An arginine on a loop between two strands marks the site on this target, an AlpA family phage regulatory protein from Pseudohongiella sp. The binder is an antibody Fv, and both its chains meet that arginine. All structures and outcomes described here are predicted by a model, and none comes from experiment.

Target: MNQSTPIHLLRMPDVTKRMGVSKATIYNMINEGTFPPPVKLGERTSVFPEHEVAKLQTAIIAGASNEEVKQIVISIQETRKFGH

Starting design: VH: EVKLEESGGGLVQPGGSMKLSCVASGITFSNYSFSWVRQSPEKGLEWVAEIRSKSYNYATHYAASVKGRFTISRDDSKSSVYLQMNNLRPEDTGIYYCTTYNDYRDDDDYWGQGTSLTVSS VL: DIVLTQSPASLAVSLGQRATISCRASESLSLFGVRLLNWFQQRPGQPPKLLIYAGSYLLSGVPARFSGSGSGTDFSLNIHPMEEDDTAMYFCQQVLKLPLTFGGGTKLEIK

Computed backbone of the complex, before any changes:
């Protein structure tokens, strides 16, 4: 059995299945700042780090407000820019 | 509905110049990067040039075979992309497609119908 | 530049049978388990159209009889069952690095 690797990358179909919402809803959330935008892998391929999706799911399940979710997304994007 | 409409192709002599245009509709233009891909019987499909979206500061990249001779540009206010081609050679002959892709979406890949360029004496 | 070699160059398949098209890359197109390879269909007189991205994900509106598989340097496009509308040229494309490159194409037709 493979253990979880430190890097699991999801594609949009995986994200919609994980989140239980449409692709359009995910893109609206990205525009509103309540979902992290994808990371580009290579020249054309967009991926979503699984641990970031899981972090948002956990926060929402714990009752995070819309504003708290936005702050989590900001923190995620800052982590991407400046390492960890 | 997304539409990309190329124009400006034709017959030109070696050493000549030509400017291609591509008009896009049905998208938020500034969110999209654009490229030109050409097709010929001899070389098949060849990526020629790209110009990135506003988020990527409109960065440009070129295939080695056209660098220094071709210039890609865009005018977001006109929803248009251009390819200025100078010092044309017979090997530049082909059908030129305007293509676009979204910086966030892998499934937003659109192609125009193409415009034909023939470089011949 | 990354070279993509398609095989066969031409393929004739009976209606209802399986068509398999191969694409081999000069270097690995897999990165962190993600396949940086696309498949395009070009019907006569039309521009290329994206069918499959990231090795195996079908675009909306592409029939389920199309599938992509493989990893590393070896990739395949499968069509089963073959239908008349599937007569076209098929190209693979790598999206790992610039310049973006395409395979030489495979002509698929009804036997």
């Amino acid at each position: 059995m493979n253990q979880s690797t430190p890097i699991h990358l999801l594609r949009m179909p995986d994200v919609t299945k994980r989140m239980g919402v449409s692709k359009a809803t995910i893109y609206n959330m990205i525009n509103e700042g309540t979902f992290p935008p994808p990371v580009k892998l290579g020249e054309r391929t967009s991926v979503f780090p699984e641990h970031e999706v899981a972090k948002l799911q956990t926060a929402i399940i714990a009752g995070a407000s819309n504003e708290e979710v936005k702050q989590i997304v900001i923190s995620i994007q800052e982590t991407r820019k400046f390492g960890h | 509905e997304v539409k990309l409409e190329e124009s400006g192709g034709g017959l030109v002599q070696p050493g000549g110049s030509m400017k291609l245009s591509c008009v896009a509709s049905g998208i938020t233009f500034s969110n999209y990067s654009f490229s030109w891909v050409r097709q010929s019987p001899e070389k098949g499909l060849e990526w020629v040039a790209e110009i990135r979206s506003k988020s990527y500061n409109y960065a440009t990249h070129y295939a080695a075979s056209v660098k220094g001779r071709f210039t890609i540009s865009r005018d977001d206010s006109k929803s248009s992309v251009y390819l200025q081609m100078n010092n044309l050679r017979p090997e530049d002959t082909g059908i030129y497609y305007c293509t676009t892709y979204n910086d966030y979406r892998d499934d937003d890949d659109y192609w125009g119908q193409g415009t034909s360029l023939t470089v011949s004496s | 530049d990354i070279v993509l070699t398609q095989s066969p160059a031409s393929l004739a398949v009976s209606l209802g049978q399986r068509a398999t098209i191969s694409c081999r890359a000069s270097e690995s197109l897999s990165l962190f388990g993600v396949r940086l390879l696309n498949w395009f269909q070009q019907r006569p007189g039309q521009p290329p159209k994206l069918l499959i991205y990231a090795g195996s994900y079908l675009l909306s509106g592409v029939p389920a009889r199309f599938s992509g598989s493989g990893s590393g340097t070896d990739f395949s496009l499968n069509i089963h069952p073959m239908e008349e509308d599937d007569t076209a040229m098929y190209f693979c494309q790598q999206v790992l690095k610039l310049p973006l490159t395409f395979g030489g194409g495979t002509k698929l037709e009804i036997k």

Numbering runs sequentially along each chain, without an antibody scheme. Binder residues are marked VH or VL, and unmarked residues belong to the target. At the start, the arginine, R44, lies against CDR-H3 and CDR-L3. CDR-H3 also reaches K23, Y27, K40 and S46, while CDR-L1 covers L9, L41 and V47.

Round 1 makes the edits VH D103->E/Y104->D/R105->K. The original aspartate forms a backbone hydrogen bond with K40, the tyrosine rests on P37 and P38, and the arginine leans on Y27. The result is level with the start by the score. The glutamate adds a salt bridge to K40, the new aspartate loses P37, and the lysine stays on Y27, so gains and losses may cancel.

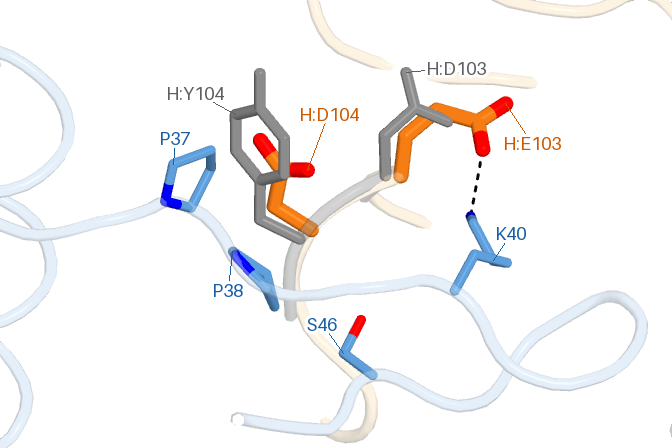
VH Y104->D/D103->E near P37, P38, K40 and S46, with old side chains gray, new ones orange and target residues blue. These views use one predicted model apiece and draw its polar contacts as dashes; the text counts only contacts that most of the models share.

Round 2 tries VH D106->L/VL L98->T. The aspartate touches T45 and hydrogen-bonds to S46, and the leucine contacts E43. The pair is computed to be unfavorable. No reliable placement of the antibody emerges. Leucine cannot reproduce the aspartate's side-chain hydrogen bonds, which is one plausible cause.

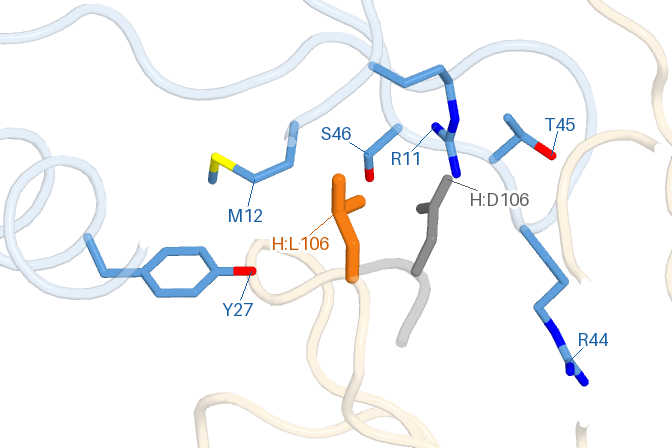
VH D106->L amid R11, T45 and S46.

In round 3, VH Y101->N/VL L31->F/VL L96->G replaces a tyrosine on R44, a leucine on L41 and a leucine that grazes G42 and E43. By the score, little changes. The asparagine hydrogen-bonds to R44, the phenylalanine still covers L41, and the glycine remains peripheral. Each old role seems to be filled, and the starting design stays the current lead.

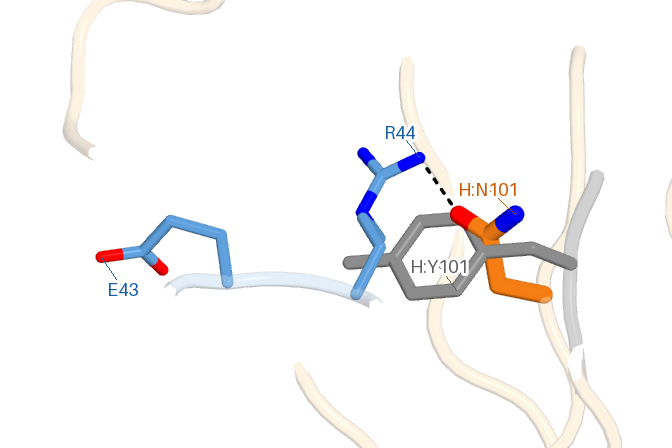
VH Y101->N beside E43 and R44.

Round 4 introduces VH D107->Y/VL L36->F, where the aspartate pairs with K23 and the leucine sits against L41 and T45. This design is far inferior by the score, and its complex cannot be modelled with confidence. Removing the charge opposite K23 or crowding the strands with a rigid ring could be responsible.

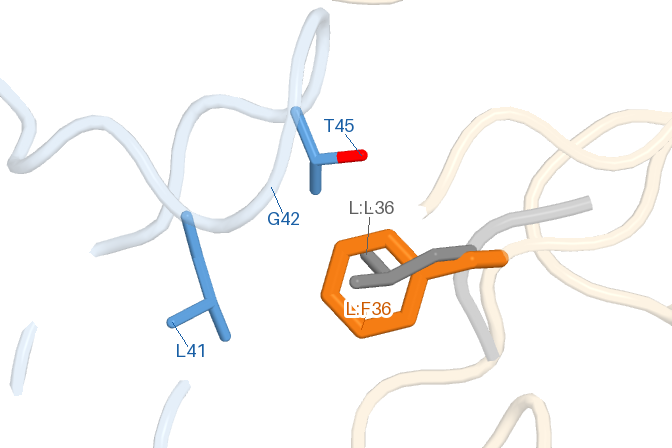
VL L36->F next to L41, G42 and T45.

Round 5 brings VH Y101->F/VH Y104->W/VL G33->D. The first tyrosine meets R44, the second covers P37 and P38, and the glycine only brushes R11. The combination is computed to be favorable and becomes the current lead. The phenylalanine keeps R44, while the aspartate lies loosely by H8, L9 and R11. The tryptophan retains both prolines and extends to Y27, I30 and N31. Its broader ring may bury more surface, although no edit can be credited alone.

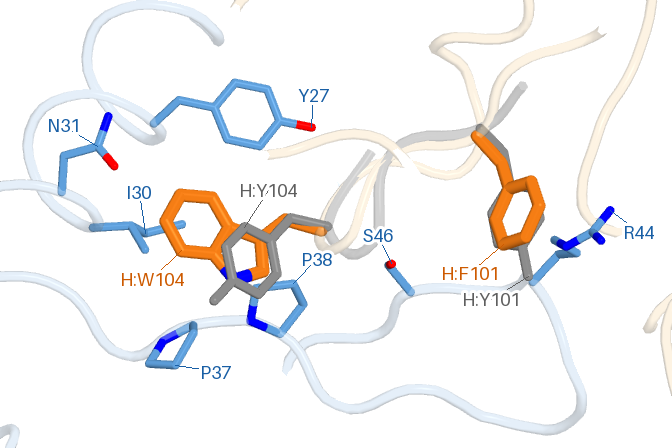
VH Y104->W/Y101->F with Y27, I30, N31, P37, P38 and R44.

Round 6 applies VH F101->Y/W104->D to the ring on R44 and the ring spanning Y27, I30, N31 and the prolines. The variant is inferior to the current lead by the score. Tyrosine still meets R44, but aspartate keeps only P38 and a backbone bond to S46. The lost nonpolar contact probably matters in this setting.

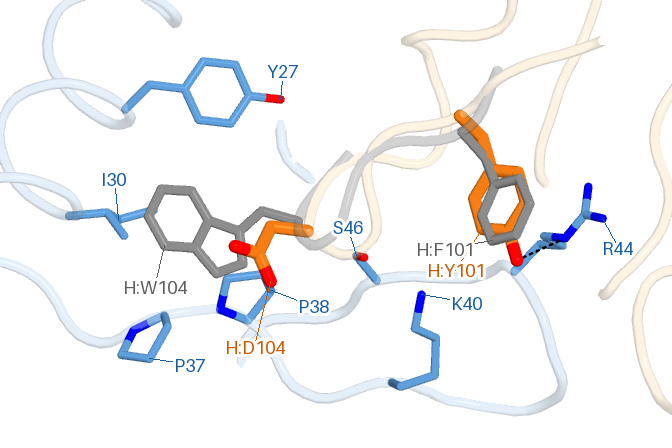
VH W104->D/F101->Y with Y27, I30, P37, P38 and R44.

Round 7 tests VH D106->E/VL Y57->F/VL L98->F. The aspartate bonds to the S46 backbone, the tyrosine lies on P13 and hydrogen-bonds to R11 and D14, and the leucine touches E43. These edits are computed to be unfavorable. The glutamate gains a salt bridge to R11 and VL F98 keeps E43, but VL F57 loses P13 and both hydrogen bonds. The missing hydroxyl is a likely contributor.

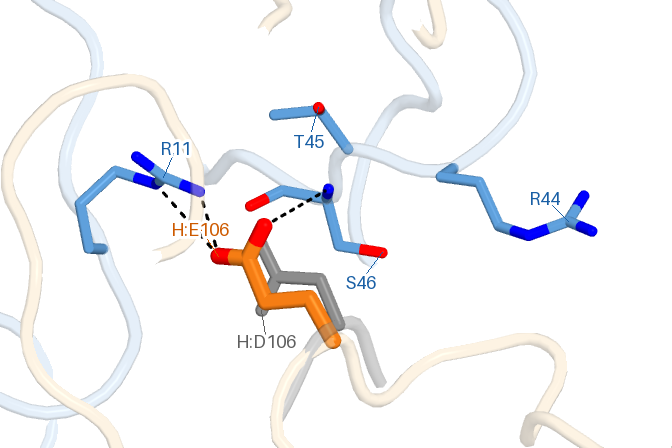
VH D106->E among R11, R44, T45 and S46.

In round 8 the edits are VH E50->Q/VL L98->N. The glutamate forms a salt bridge with R44 while lying near the like-charged E43, which the leucine touches. By the score, the outcome is inferior. Asparagine still reaches E43, whereas glutamine has no lasting partner. Relief of the repulsion may not repay the lost bridge, even though VH D109 now pairs with R44.

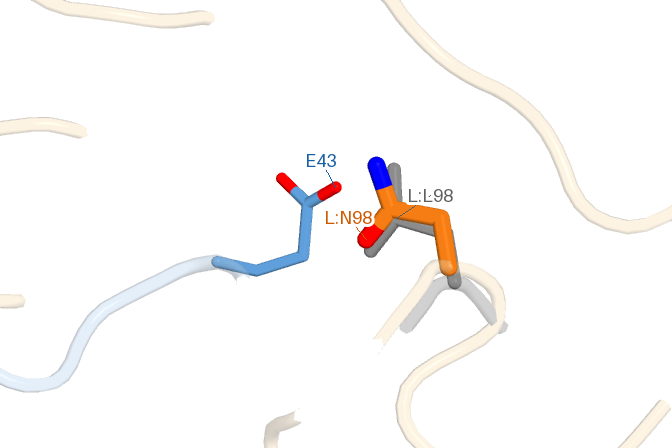
VL L98->N beside E43.

Round 9 combines VH F101->K/VH D106->F/VL Y53->F. The phenylalanine rests on R44, the aspartate engages T45 and S46, and the tyrosine skims R11 and P13. The set is computed to be strongly unfavorable, and it yields no dependable structure. A lysine facing R44 would be repelled, and a ring at VH 106 would forfeit a hydrogen bond, but either cause is conjecture.

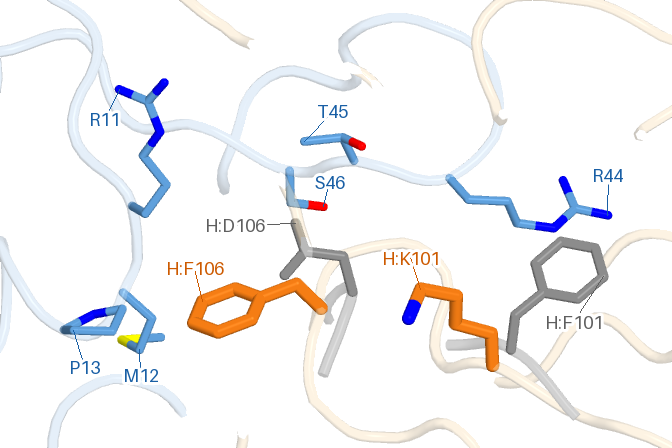
VH D106->F/F101->K near R11, R44, T45 and S46.

Round 10 makes VH D107->E/VL Y53->E, changing the partner of K23 and the framework tyrosine at the edge of R11 and P13. The design is superior by the score, and both edits pass into the current lead. VH E107 keeps the K23 salt bridge, lies along that lysine and hydrogen-bonds to Y27. VL E53 forms a salt bridge with R11. Long acidic side chains appear well suited to reaching these two basic residues.

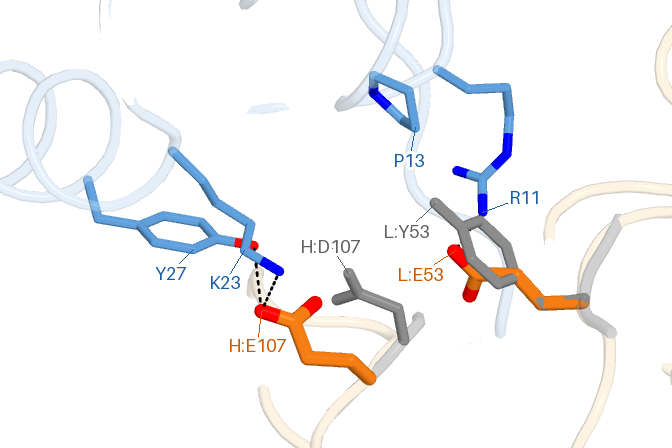
VH D107->E/VL Y53->E with R11, P13, K23 and Y27.

Round 11 tries VH R52->K/VH W104->D/VL F32->Y. The arginine has no stable contact, the tryptophan covers I30, N31 and the prolines, and the phenylalanine sits on L9 and L41. Together the edits are computed to be favorable, giving a new current lead. The tyrosine adds I7, the lysine approaches the like-charged K40, and the aspartate hardly meets the target. Nearby, VH D103 pairs with K40 and VH D106 reaches M12 and K23. Since the same tryptophan replacement accompanies a loss in round 6, its effect may depend on context, with a resettled CDR-H3 or the I7 contact compensating here.

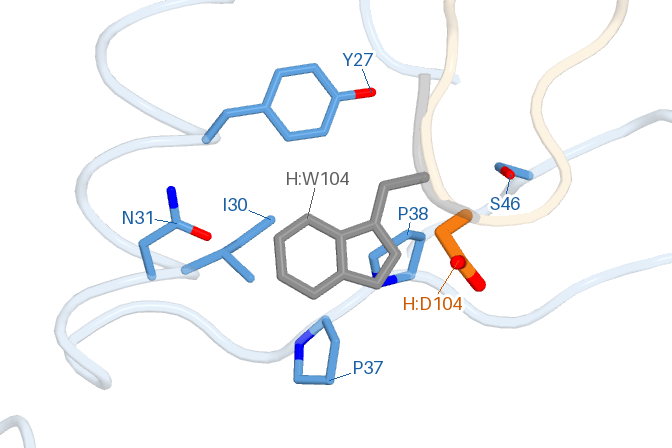
VH W104->D near I30, N31, P37, P38 and S46.

Round 12 introduces VL L31->K/Y57->A/L100->G. The first leucine touches L41, the tyrosine lies across R11, P13 and D14, and the second leucine meets E43 and R44. The variant proves far inferior by the score. Lysine still contacts L41, but alanine and glycine lose hold of the target. Stripping side chains from two separate patches probably accounts for much of the drop.

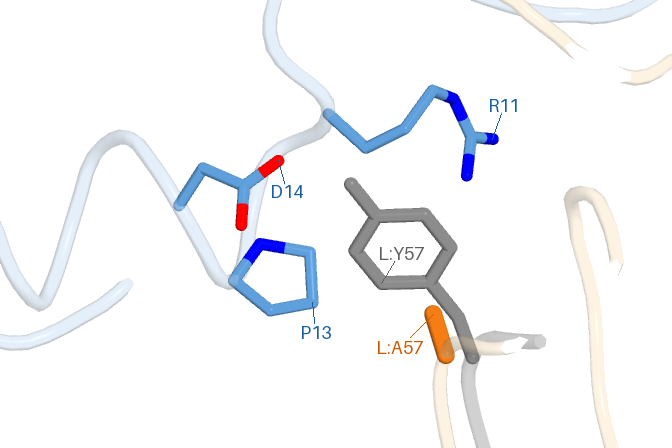
VL Y57->A opposite R11, P13 and D14.

In round 13, VH D103->F/VL V95->L/VL L98->F alters the acid paired with K40, a valine on R44 and the leucine on E43. The change is computed to be unfavorable. VH F103 spreads over K40, R44 and S46 without offering a countercharge. VL L95 keeps its backbone bond to E43 but leaves R44, and VL F98 stays on E43. Extra bulk seems a poor substitute for an acid in this basic neighborhood.

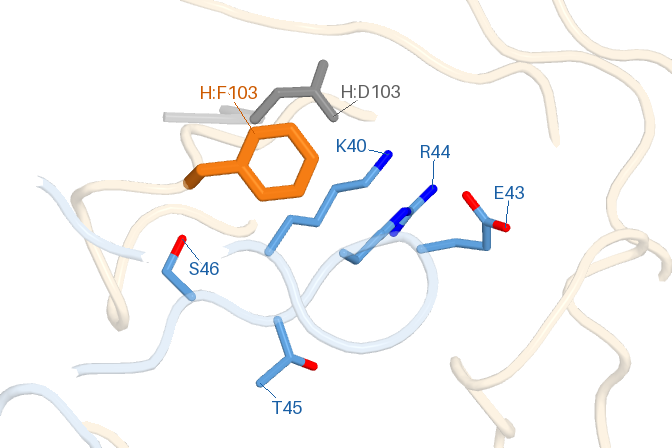
VH D103->F among K40, R44 and S46.

Round 14 tests VH D103->G/VL Y32->F/VL E53->Y. The two acids pair with K40 and R11 respectively, and the tyrosine covers I7, L9 and L41. By the score, this is greatly inferior. Glycine makes only a backbone bond to S46, phenylalanine loses I7, and the new tyrosine merely grazes R11 and P13. The lost charge pairs are a likely cause, though their shares cannot be separated.

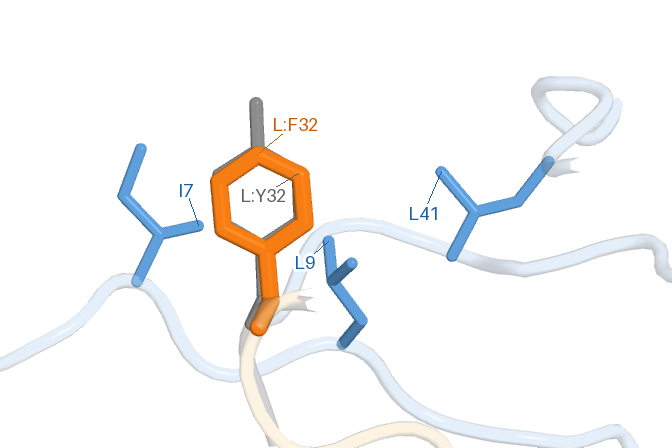
VL Y32->F beside I7, L9 and L41.

Round 15 applies VH D103->K/VL L36->M/VL A54->I. The aspartate pairs with K40, the leucine touches L41 and T45, and the alanine meets R11. The edits are computed to be highly unfavorable. The lysine finds a salt bridge with E43 but places a positive charge beside K40. Methionine loses T45, isoleucine keeps R11, and neighboring VL contacts with V47 and P13 disappear. Repulsion and disturbed packing may both contribute.

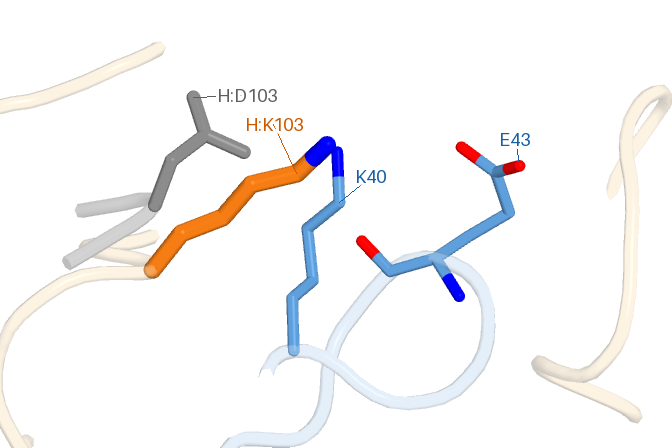
VH D103->K with K40 and E43.

Round 16 makes VH F101->V/VL D33->E. The phenylalanine lies on R44, and in the current lead the aspartate hydrogen-bonds to H8 and the L9 backbone. The pair is inferior by the score. Valine scarcely reaches R44, glutamate finds no steady partner, and VL Y32 slips off I7. One side chain is probably too small, and the other too long for the bonding geometry.

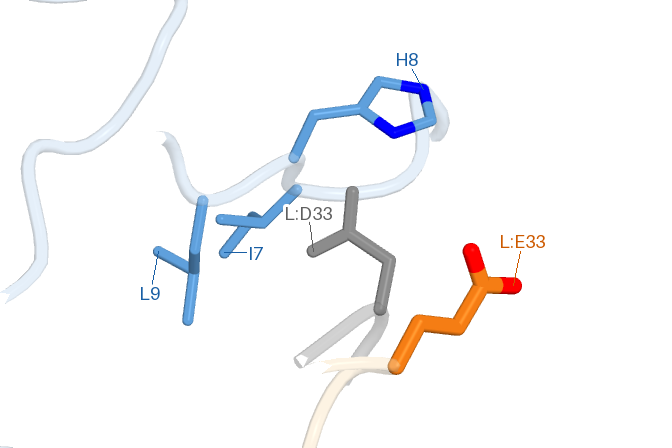
VL D33->E near I7, H8 and L9.

Round 17 tries VH F101->Y/VH R105->Y/VL D33->N, at residues touching R44, Y27 and the H8–L9 segment respectively. The result is computed to be about neutral, and the current lead stands. VH Y101 keeps R44, VH Y105 adds P38 and S46 to Y27, and asparagine preserves the L9 backbone bond. The new contacts may offset salt bridges lost at R11, K40 and R44.

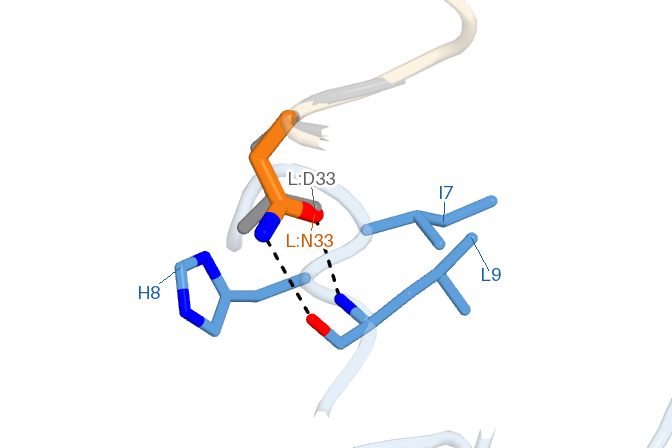
VL D33->N near I7, H8 and L9.

The best design overall comes from round 11. It is far superior to the start by the score, and its interface is predicted with confidence. It carries VH R52->K/Y101->F/Y104->D/D107->E and VL F32->Y/G33->D/Y53->E.

Final design: VH: EVKLEESGGGLVQPGGSMKLSCVASGITFSNYSFSWVRQSPEKGLEWVAEIKSKSYNYATHYAASVKGRFTISRDDSKSSVYLQMNNLRPEDTGIYYCTTFNDDRDEDDYWGQGTSLTVSS VL: DIVLTQSPASLAVSLGQRATISCRASESLSLYDVRLLNWFQQRPGQPPKLLIEAGSYLLSGVPARFSGSGSGTDFSLNIHPMEEDDTAMYFCQQVLKLPLTFGGGTKLEIK

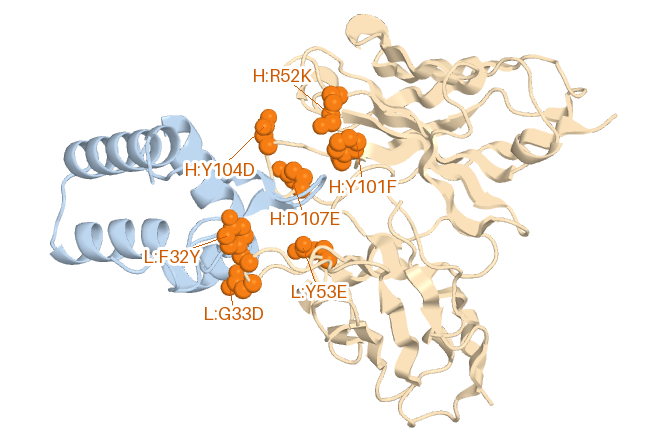
The whole final complex, with the target pale blue, the binder pale orange and side chains that differ from the start as orange spheres.

The predictions favor a binder that answers this target's basic residues with acids: VH E50 at R44, VH D103 at K40, and VH D106 and VL E53 at R11. Glutamate is tolerated at VH 103, whereas every design that replaces VH D106 falls behind. VH E107 arrives in a favorable pair, but its K23 bridge does not persist in the final model. VH 104 depends on context, with both tryptophan and aspartate appearing in improved designs.

Around these charges, the predictions favor close packing. VL L31, VL Y32, VL V34 and VL L36 cover the nonpolar patch around L9 and L41, and VL Y57 offers a ring to P13 and a hydroxyl to D14. VL V95, VL L98 and VL L100 cradle E43 and R44. VH 101 suits a side chain that engages R44, such as phenylalanine, tyrosine or asparagine, and VL 33 suits a short polar one that bonds to the L9 backbone. Because the edits come in groups, the cautions are inferences: avoid lysine at VH 101 or VH 103, nonpolar replacements for the interface acids, and truncation of VL Y57 or VL L100.